The target, a phage-related protein from candidate-phyla bacteria, has the sequence: MAWNIYFFQTARGEKVVKEFIKNLEGKTIGKISHNLDLLKIHGPFLGMPYSKKLTKEISELRIRGREEIRILYTFSKNSIYLLHAFKKKTQKTPKKEIKIAEERKNILDTI

The starting design, a 67-residue minibinder, has the sequence: MEEKVRKFKSQFSEEELEGMAEFAKEKMGESLEAALRLIVVLAGPYYEDAFEVFVDYFNEYLEDKAQ

Co-folded model of the target and the binder:
């Protein structure tokens, strides 16, 4: 059984994560697509080194290469939501990026 | 498969490989050999990138243990 993946939308309907990914190089998009395919197939059982739990509700995918990308996601309403994406700046994922994902998770859960 | 795993392992000392085995067992529930083989199978053409992410998480594991 494959999981559905959705992009987080702002109150104005903006798919901020989708737009971030669309602006990346084609090779990077291909790597992300592969990791998302694994996530769709394995869901909550996708583990290291593809996924790491950062909090009880927030997990991360790490994309290595010329562009180094991290995508924060959660499980909600029997689906996967991509909450936040950013270019790597430090080894460990900064708390501020995790906070953004948590805030978006809270918005998602209220609707 | 075995060549990719052997080449990866050749980059590290016995002490580093022992640490990686400990990490793989604790965080992935696998022997080092099994963990590396699973990476190659699942990552397909991107197995080298996945090996790099494995090393990144291993280094973070070592930092966490040192604290």
């Amino acid at each position: 059984m494959a999981w559905n993946i959705y992009f987080f939308q702002t109150a104005r309907g903006e798919k901020v994560v989708k737009e971030f990914i669309k602006n990346l190089e084609g090779k990077t998009i291909g790597k992300i697509s592969h990791n998302l395919d694994l996530l769709k197939i394995h869901g909550p059982f996708l583990g290291m080194p593809y996924s790491k739990k950062l909090t009880k509700e927030i997990s991360e995918l790490r994309i290595r290469g010329r562009e180094e990308i991290r995508i924060l996601y959660t499980f909600s309403k029997n689906s996967i939501y991509l909450l936040h994406a950013f270019k790597k700046k430090t080894q460990k994922t900064p708390k501020k990026e995790i906070k953004i994902a948590e805030e978006r998770k809270n918005i998602l859960d209220t609707i | 498969m075995e060549e990719k795993v052997r080449k990866f392992k050749s980059q590290f000392s016995e002490e580093e490989l022992e640490g990686m085995a400990e990490f793989a067992k604790e965080k992935m529930g696998e022997s080092l050999e099994a963990a590396l083989r699973l990476i190659v199978v699942l990552a397909g053409p991107y197995y080298e990138d996945a090996f790099e992410v494995f090393v990144d998480y291993f280094n973070e594991y070592l930092e966490d243990k040192a604290q």

The site centers on a target loop carrying Met48, Pro49 and Tyr50, which offers both nonpolar surface and hydrogen-bonding partners. Beside it lies a helix bearing Lys31, His34 and Leu38. The rest is largely basic, with Lys52 and Arg62 on strands and Arg64 and Lys92 in loops. The binder's second helix rests on Met48, its third meets His34 and the central loop, and its fourth runs along the basic patch. All structures and binding outcomes here come from computation, not experiment.

The first trial changes the binder's isoleucine 39 to threonine. Ile39 packs against target Pro49 and forms a backbone hydrogen bond with Tyr50. Carrying this change, the binder is predicted to bind far more weakly than the starting design, which remains the working design. No reliable bound structure emerges. Threonine is smaller and more polar, but the contacts do not establish why that matters here.

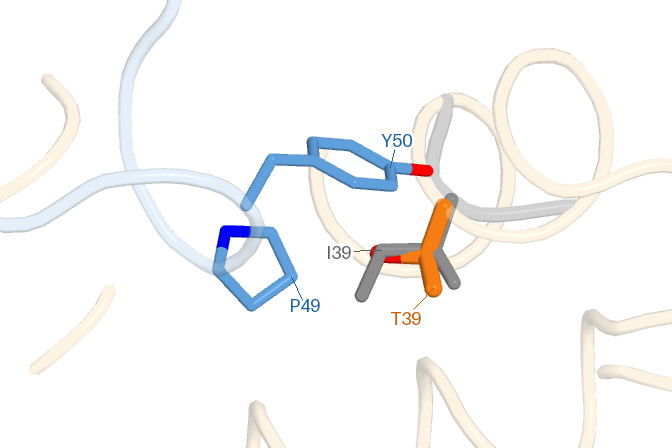
Isoleucine 39 to threonine, laid onto the earlier pose near target Pro49 and Tyr50, with the old side chain gray, the new one orange and target residues blue. In every panel, a dashed line is a polar contact in that particular model; the description keeps to bonds found in a majority of the models.

The second trial changes leucine 38 to arginine, in the binder's third helix, where the leucine only grazes target Tyr50. The predicted outcome against the working design is a gain, and Arg38 is kept. It hydrogen-bonds to the backbone of target Met48, while binder Ala50 comes to rest on Tyr50 and binder Lys27 leaves Met48. Arginine's length and hydrogen-bond donors likely let it reach a partner that leucine cannot use.

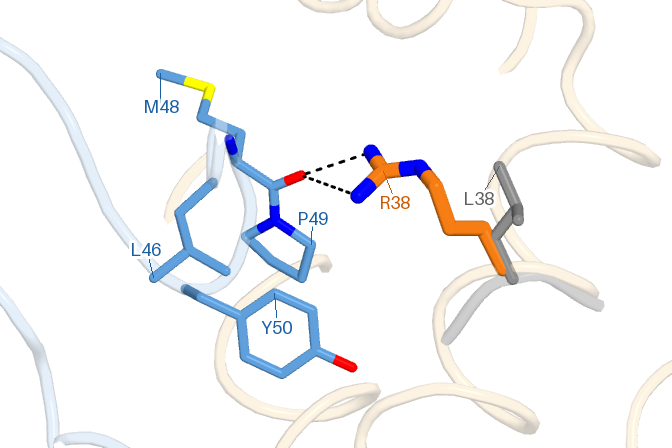
Leucine 38 to arginine, with target Leu46, Met48, Pro49 and Tyr50.

The third trial changes tyrosine 57 to serine, in the fourth helix. The tyrosine lies against target Met48, Pro49, Lys52 and Arg62, and hydrogen-bonds to target Glu60 and Arg62. Swapping in serine is expected to leave a much weaker binder, and Tyr57 stays. The variant cannot be placed on the target with confidence. Serine retains a hydroxyl but presumably lacks the ring and the reach to join the central loop to the strands.

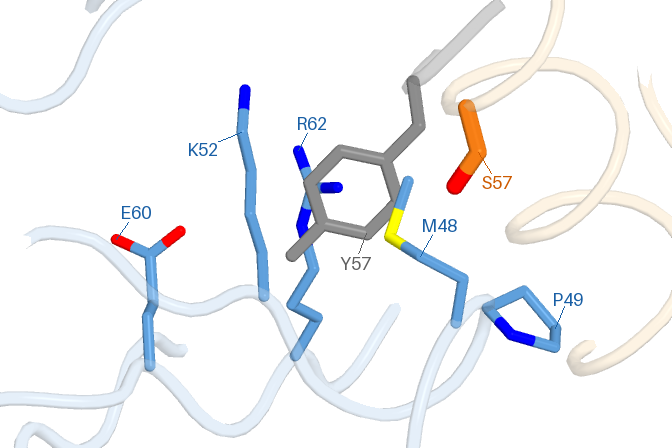
Tyrosine 57 to serine, with target Met48, Pro49, Lys52, Glu60 and Arg62.

The fourth trial changes tyrosine 46 to asparagine, alanine 50 to tyrosine and aspartate 56 to threonine. On the target, Tyr46 covers Lys31 and His34, Ala50 touches Tyr50, and Asp56 pairs with Arg64 and contacts Gln91. The set is predicted to reduce affinity sharply and is dropped. Its bound arrangement is uncertain. A lost ring, crowding at position 50 and a lost charge are all possible causes.

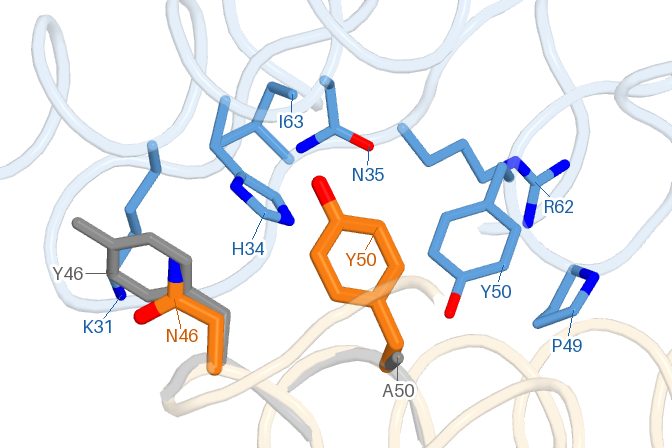
Alanine 50 to tyrosine and tyrosine 46 to asparagine, laid onto the earlier pose near target Lys31, His34, Pro49 and Tyr50.

The fifth trial combines isoleucine 39 to threonine with phenylalanine 51 to leucine. Ile39 still meets target Pro49 and Tyr50, whereas Phe51, in the fourth helix, has no lasting contact with the target. With both changes the binder is predicted to bind more strongly, and both enter the working design. Thr39 reproduces the isoleucine's contacts and Leu51 adds none, so the interface does not explain the gain. The same threonine fared badly in the first trial, which suggests that its effect depends on Leu51, Arg38 or both.

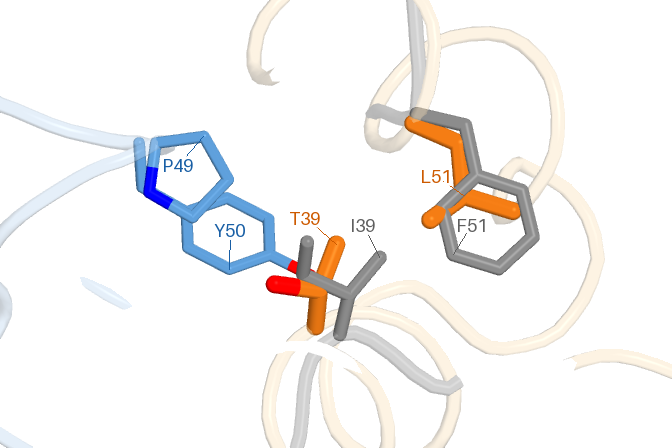
Isoleucine 39 to threonine and phenylalanine 51 to leucine, with target Pro49 and Tyr50.

The sixth trial changes methionine 28 to phenylalanine, in the second helix, where the methionine leans on target Met48. Relative to the working design, the computed outcome is a large loss, so Met28 remains. Phe28 touches Pro49 as well as Met48, and contacts alone do not account for the result. A rigid ring may fit this spot less comfortably than a flexible chain.

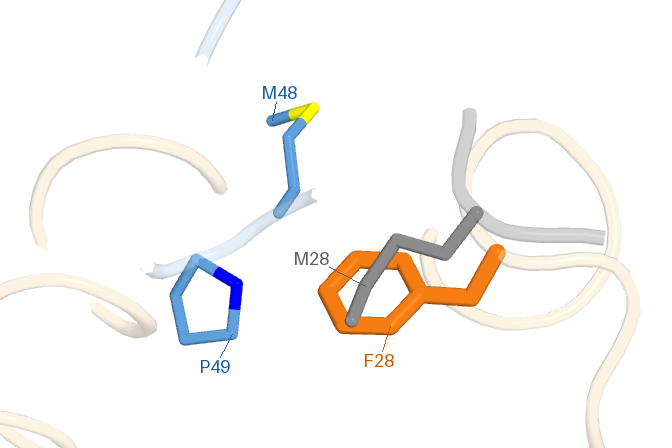
Methionine 28 to phenylalanine, with target Met48 and Pro49.

The seventh trial changes aspartate 56 to serine. This fourth-helix aspartate forms a salt bridge with target Arg64 and lies against Gln91. Serine is predicted to make the binder much weaker and is not adopted. No dependable complex results. A short, neutral side chain cannot balance the arginine's charge, a shortcoming shared by the threonine of the fourth trial.

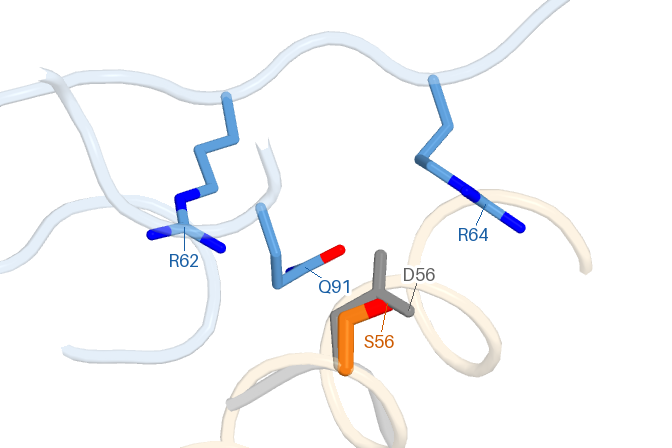
Aspartate 56 to serine, laid onto the earlier pose near target Arg62, Arg64 and Gln91.

The eighth trial changes the binder's glutamate 60 to histidine. The glutamate pairs with target Lys52 and Arg62, hydrogen-bonds to Gln91, and packs against Gln91 and Lys92. The change is classed as strongly affinity-reducing in the prediction, and the glutamate stays. The variant finds no convincing position on the target. Histidine, which is mostly uncharged, is probably a poor substitute for a carboxylate among so many positive groups.

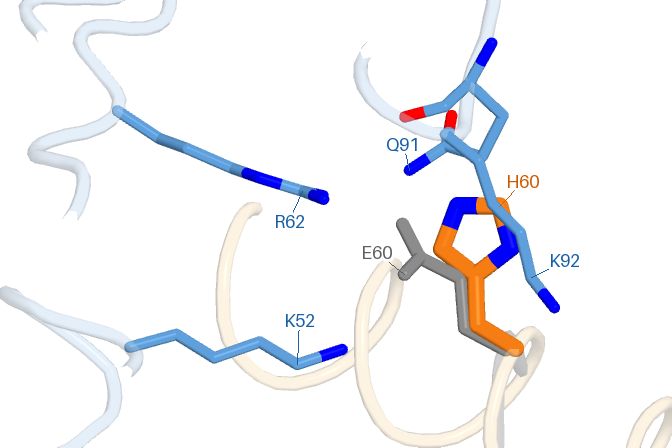
Glutamate 60 to histidine, laid onto the earlier pose near target Lys52, Arg62, Gln91 and Lys92.

The ninth trial changes alanine 43 to arginine and glutamate 52 to leucine. Ala43, at the end of the third helix, makes backbone hydrogen bonds with target His34 and Tyr50 and rests on Tyr50. Glu52 forms a salt bridge with target Arg64. Carrying this pair, the binder is expected to be far weaker, and neither change is kept. How it would sit is unresolved. Arginine may crowd a close backbone approach, and leucine gives up a charge pair, so either could be responsible.

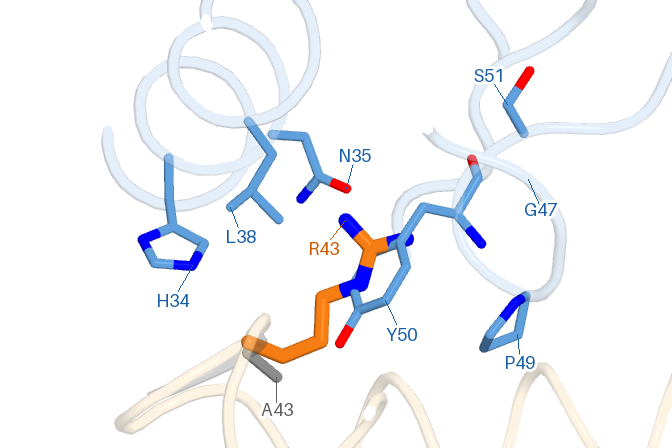
Alanine 43 to arginine, laid onto the earlier pose near target His34, Leu38 and Tyr50.

The tenth trial changes aspartate 49 to proline, near the start of the fourth helix. The aspartate pairs with target Lys31 and touches Arg64. The modelled outcome is a large loss against the working design, which keeps Asp49. Pro49 of the binder still touches Arg64, but the salt bridge is gone. The missing charge is a likely cause, although proline may also constrain the backbone unfavorably.

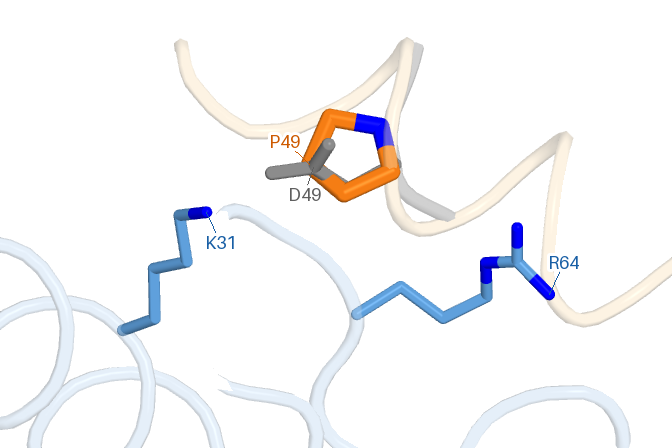
Aspartate 49 to proline, with target Lys31 and Arg64.

The eleventh trial changes alanine 50 to methionine, at a fourth-helix position that contacts target Tyr50. Swapping in methionine is expected to give a stronger binder, and Met50 joins the working design. It reaches target Pro49 as well as Tyr50. A flexible nonpolar chain can plausibly cover more of this loop while adapting to its shape, as the bulkier tyrosine of the fourth trial perhaps could not.

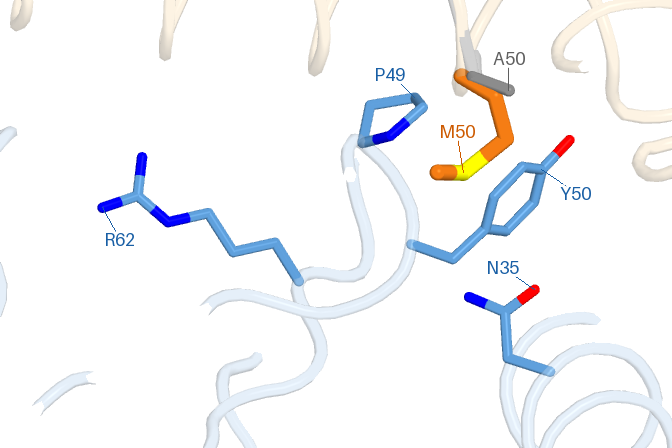
Alanine 50 to methionine, with target Asn35, Pro49, Tyr50 and Arg62.

The twelfth trial changes valine 53 to alanine and tyrosine 57 to serine. Val53 sits against target Pro49, Arg62 and Arg64, one helical turn from Tyr57 and its broad contact with the loop and strands. The pair is predicted to reduce affinity and is set aside. Ala53 merely brushes Pro49 and Arg64, and Ser57 retains only a hydrogen bond to Arg62. Packing also lapses at binder positions 43, 56 and 60, and Asp56 comes near the like-charged target Glu68. The two smaller side chains probably leave the middle of the interface underfilled.

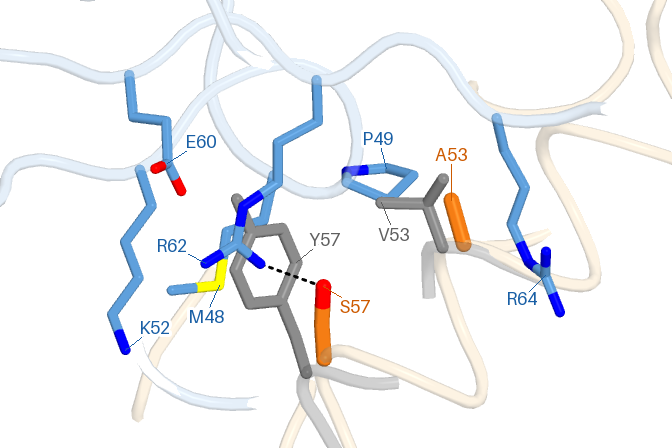
Tyrosine 57 to serine and valine 53 to alanine, with target Met48, Pro49, Lys52, Glu60, Arg62 and Arg64.

The thirteenth trial changes leucine 42 to serine, tyrosine 46 to arginine and aspartate 56 to asparagine. Leu42 packs on target Leu38 and Tyr50 and has a backbone hydrogen bond with His34. Tyr46 covers target Lys31 and His34, and Asp56 engages Arg64 and Gln91. With these changes the binder is expected to bind far more weakly, and all are discarded. No trustworthy pose is obtained. Together they remove nonpolar bulk, put a positive charge near Lys31 and neutralize a partner of Arg64, and these effects cannot be separated.

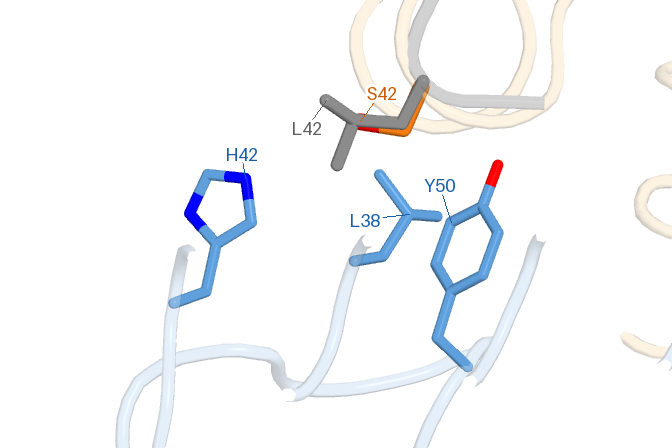
Leucine 42 to serine, laid onto the earlier pose near target Leu38, His42 and Tyr50.

The fourteenth trial changes glutamine 11 to lysine, in the first helix, and asparagine 59 to arginine, in the fourth. Neither original residue consistently touches the target. The predicted outcome is essentially a wash, and the working design stands. The new side chains also make no steady contact, so their added charge apparently matters little.

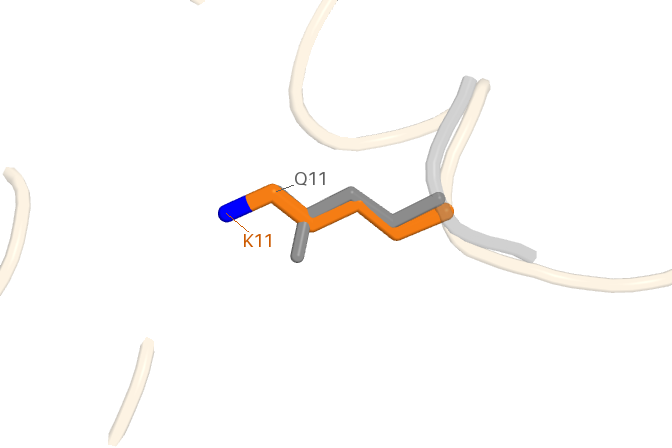
Glutamine 11 to lysine, with no target residue near enough to be drawn.

The fifteenth trial changes valine 40 to isoleucine, alanine 43 to glycine and methionine 50 to alanine. Val40, in the third helix, has no regular target contact. Ala43 makes its backbone hydrogen bonds with target His34 and Tyr50 and rests on the latter, while Met50 covers Pro49 and Tyr50. The combination is expected to leave a stronger binder, and all three changes are carried forward. Gly43 keeps both hydrogen bonds without the side-chain packing, Ala50 touches only Tyr50, and Ile40 stays clear of the target. Binder Tyr46 now also reaches target Gly30. Glycine may let this region settle closer to the target helix, but no single change can be credited, and methionine's earlier advantage may depend on its neighbors.

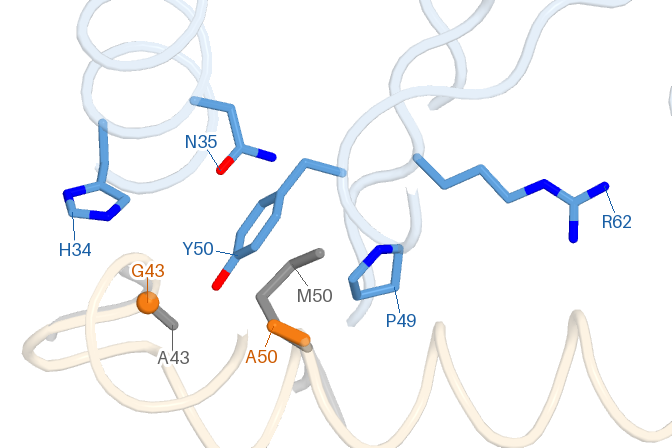
Alanine 43 to glycine and methionine 50 to alanine, with target His34, Asn35, Pro49, Tyr50 and Arg62.

The sixteenth trial changes glycine 44 to serine, tyrosine 46 to histidine and glutamate 52 to glutamine. In the binder's loop, Gly44 skims target His34 and Tyr46 lies across Gly30, Lys31 and His34. Glu52 pairs with target Arg64. The set is classed as affinity-reducing in the prediction and is not kept. Ser44 still only skims His34, His46 has no stable contact, and Gln52 touches Arg64 without a salt bridge. Binder Gly43 loses its hydrogen bond to His34, and Asp56 its contact with Gln91. A looser hold on the target helix and the lost charge pair may both contribute.

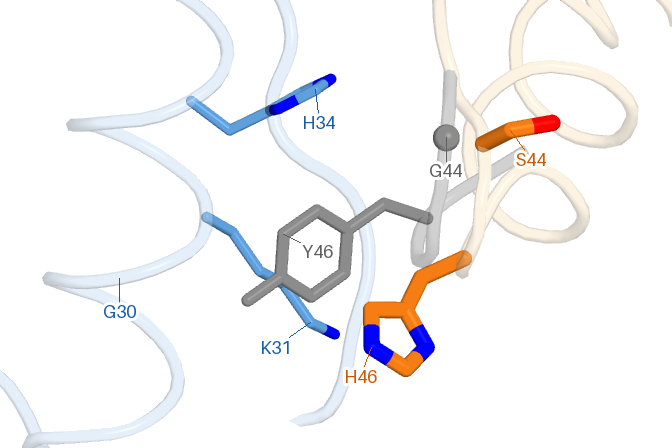
Tyrosine 46 to histidine and glycine 44 to serine, with target Gly30, Lys31 and His34.

The seventeenth trial changes glycine 43 to aspartate and phenylalanine 54 to leucine. Gly43 makes backbone hydrogen bonds with target His34 and Tyr50, and Phe54, in the fourth helix, rests on Pro49. Carrying both changes, the binder is predicted to be much weaker, and the working design is retained. Asp43 adds a hydrogen bond to His34 and packs on Tyr50, but the backbone bond to Tyr50 disappears. Binder Leu42 also leaves target Leu38, and Tyr46 leaves Gly30. Aspartate may push this segment out of place, though Leu54, which still meets Pro49, could share the blame.

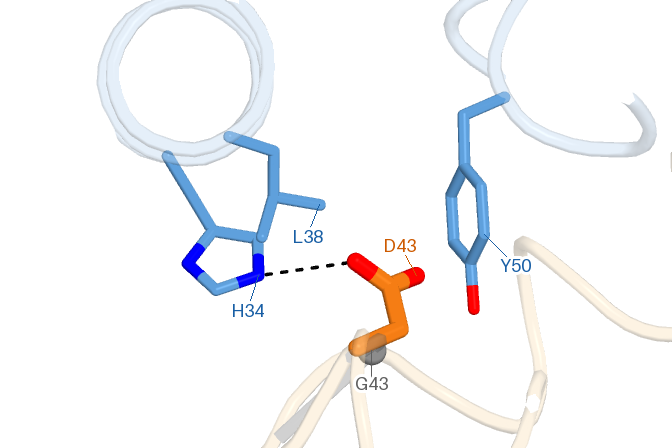
Glycine 43 to aspartate, with target His34, Leu38 and Tyr50.

The best design overall is that of the fifteenth trial, which has a confidently modelled interface and is predicted to bind far better than the start. It carries Arg38, Thr39, Ile40, Gly43 and Leu51, with position 50 back at alanine. Its sequence is: MEEKVRKFKSQFSEEELEGMAEFAKEKMGESLEAALRRTIVLGGPYYEDALEVFVDYFNEYLEDKAQ

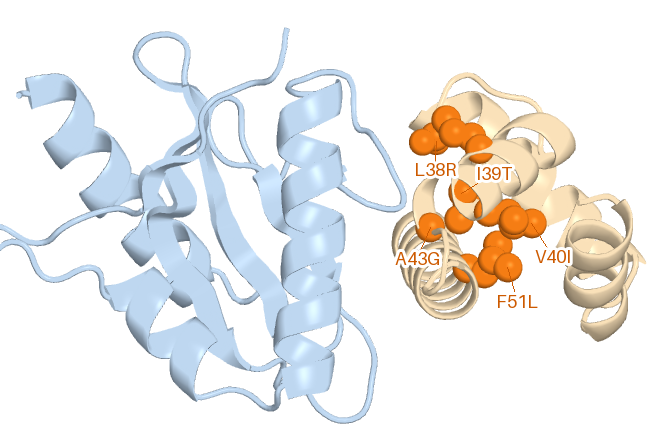
The final complex, with the target pale blue, the binder pale orange and the side chains that differ from the start as orange spheres.

Against this target, the predictions favor a binder that wraps the central loop in nonpolar side chains. Phe23 and Met28 meet target Met48, Val53 and Phe54 meet Pro49, and Leu42 meets Tyr50. Tyr57 ties the loop to the strands, and Arg38 supplies a hydrogen bond to the backbone of Met48. Position 50 accepts alanine or methionine, and position 39 isoleucine or threonine, depending on their surroundings. Toward the target helix, the favored designs have glycine or alanine at 43, with its backbone hydrogen bonds intact, and tyrosine at 46.

The predictions also favor acidic partners for the target's basic residues: Asp49 for Lys31, Glu52 and Asp56 for Arg64, and Glu60 for Lys52 and Arg62, with Asp64, never varied, facing Lys92. They argue against neutralizing the acids at 49, 56 and 60, shrinking Tyr57 or putting phenylalanine at 28. Replacing Glu52, Leu42 or Tyr46, or placing a larger charged residue at 43, also looks unfavorable, though that evidence comes only from combined changes.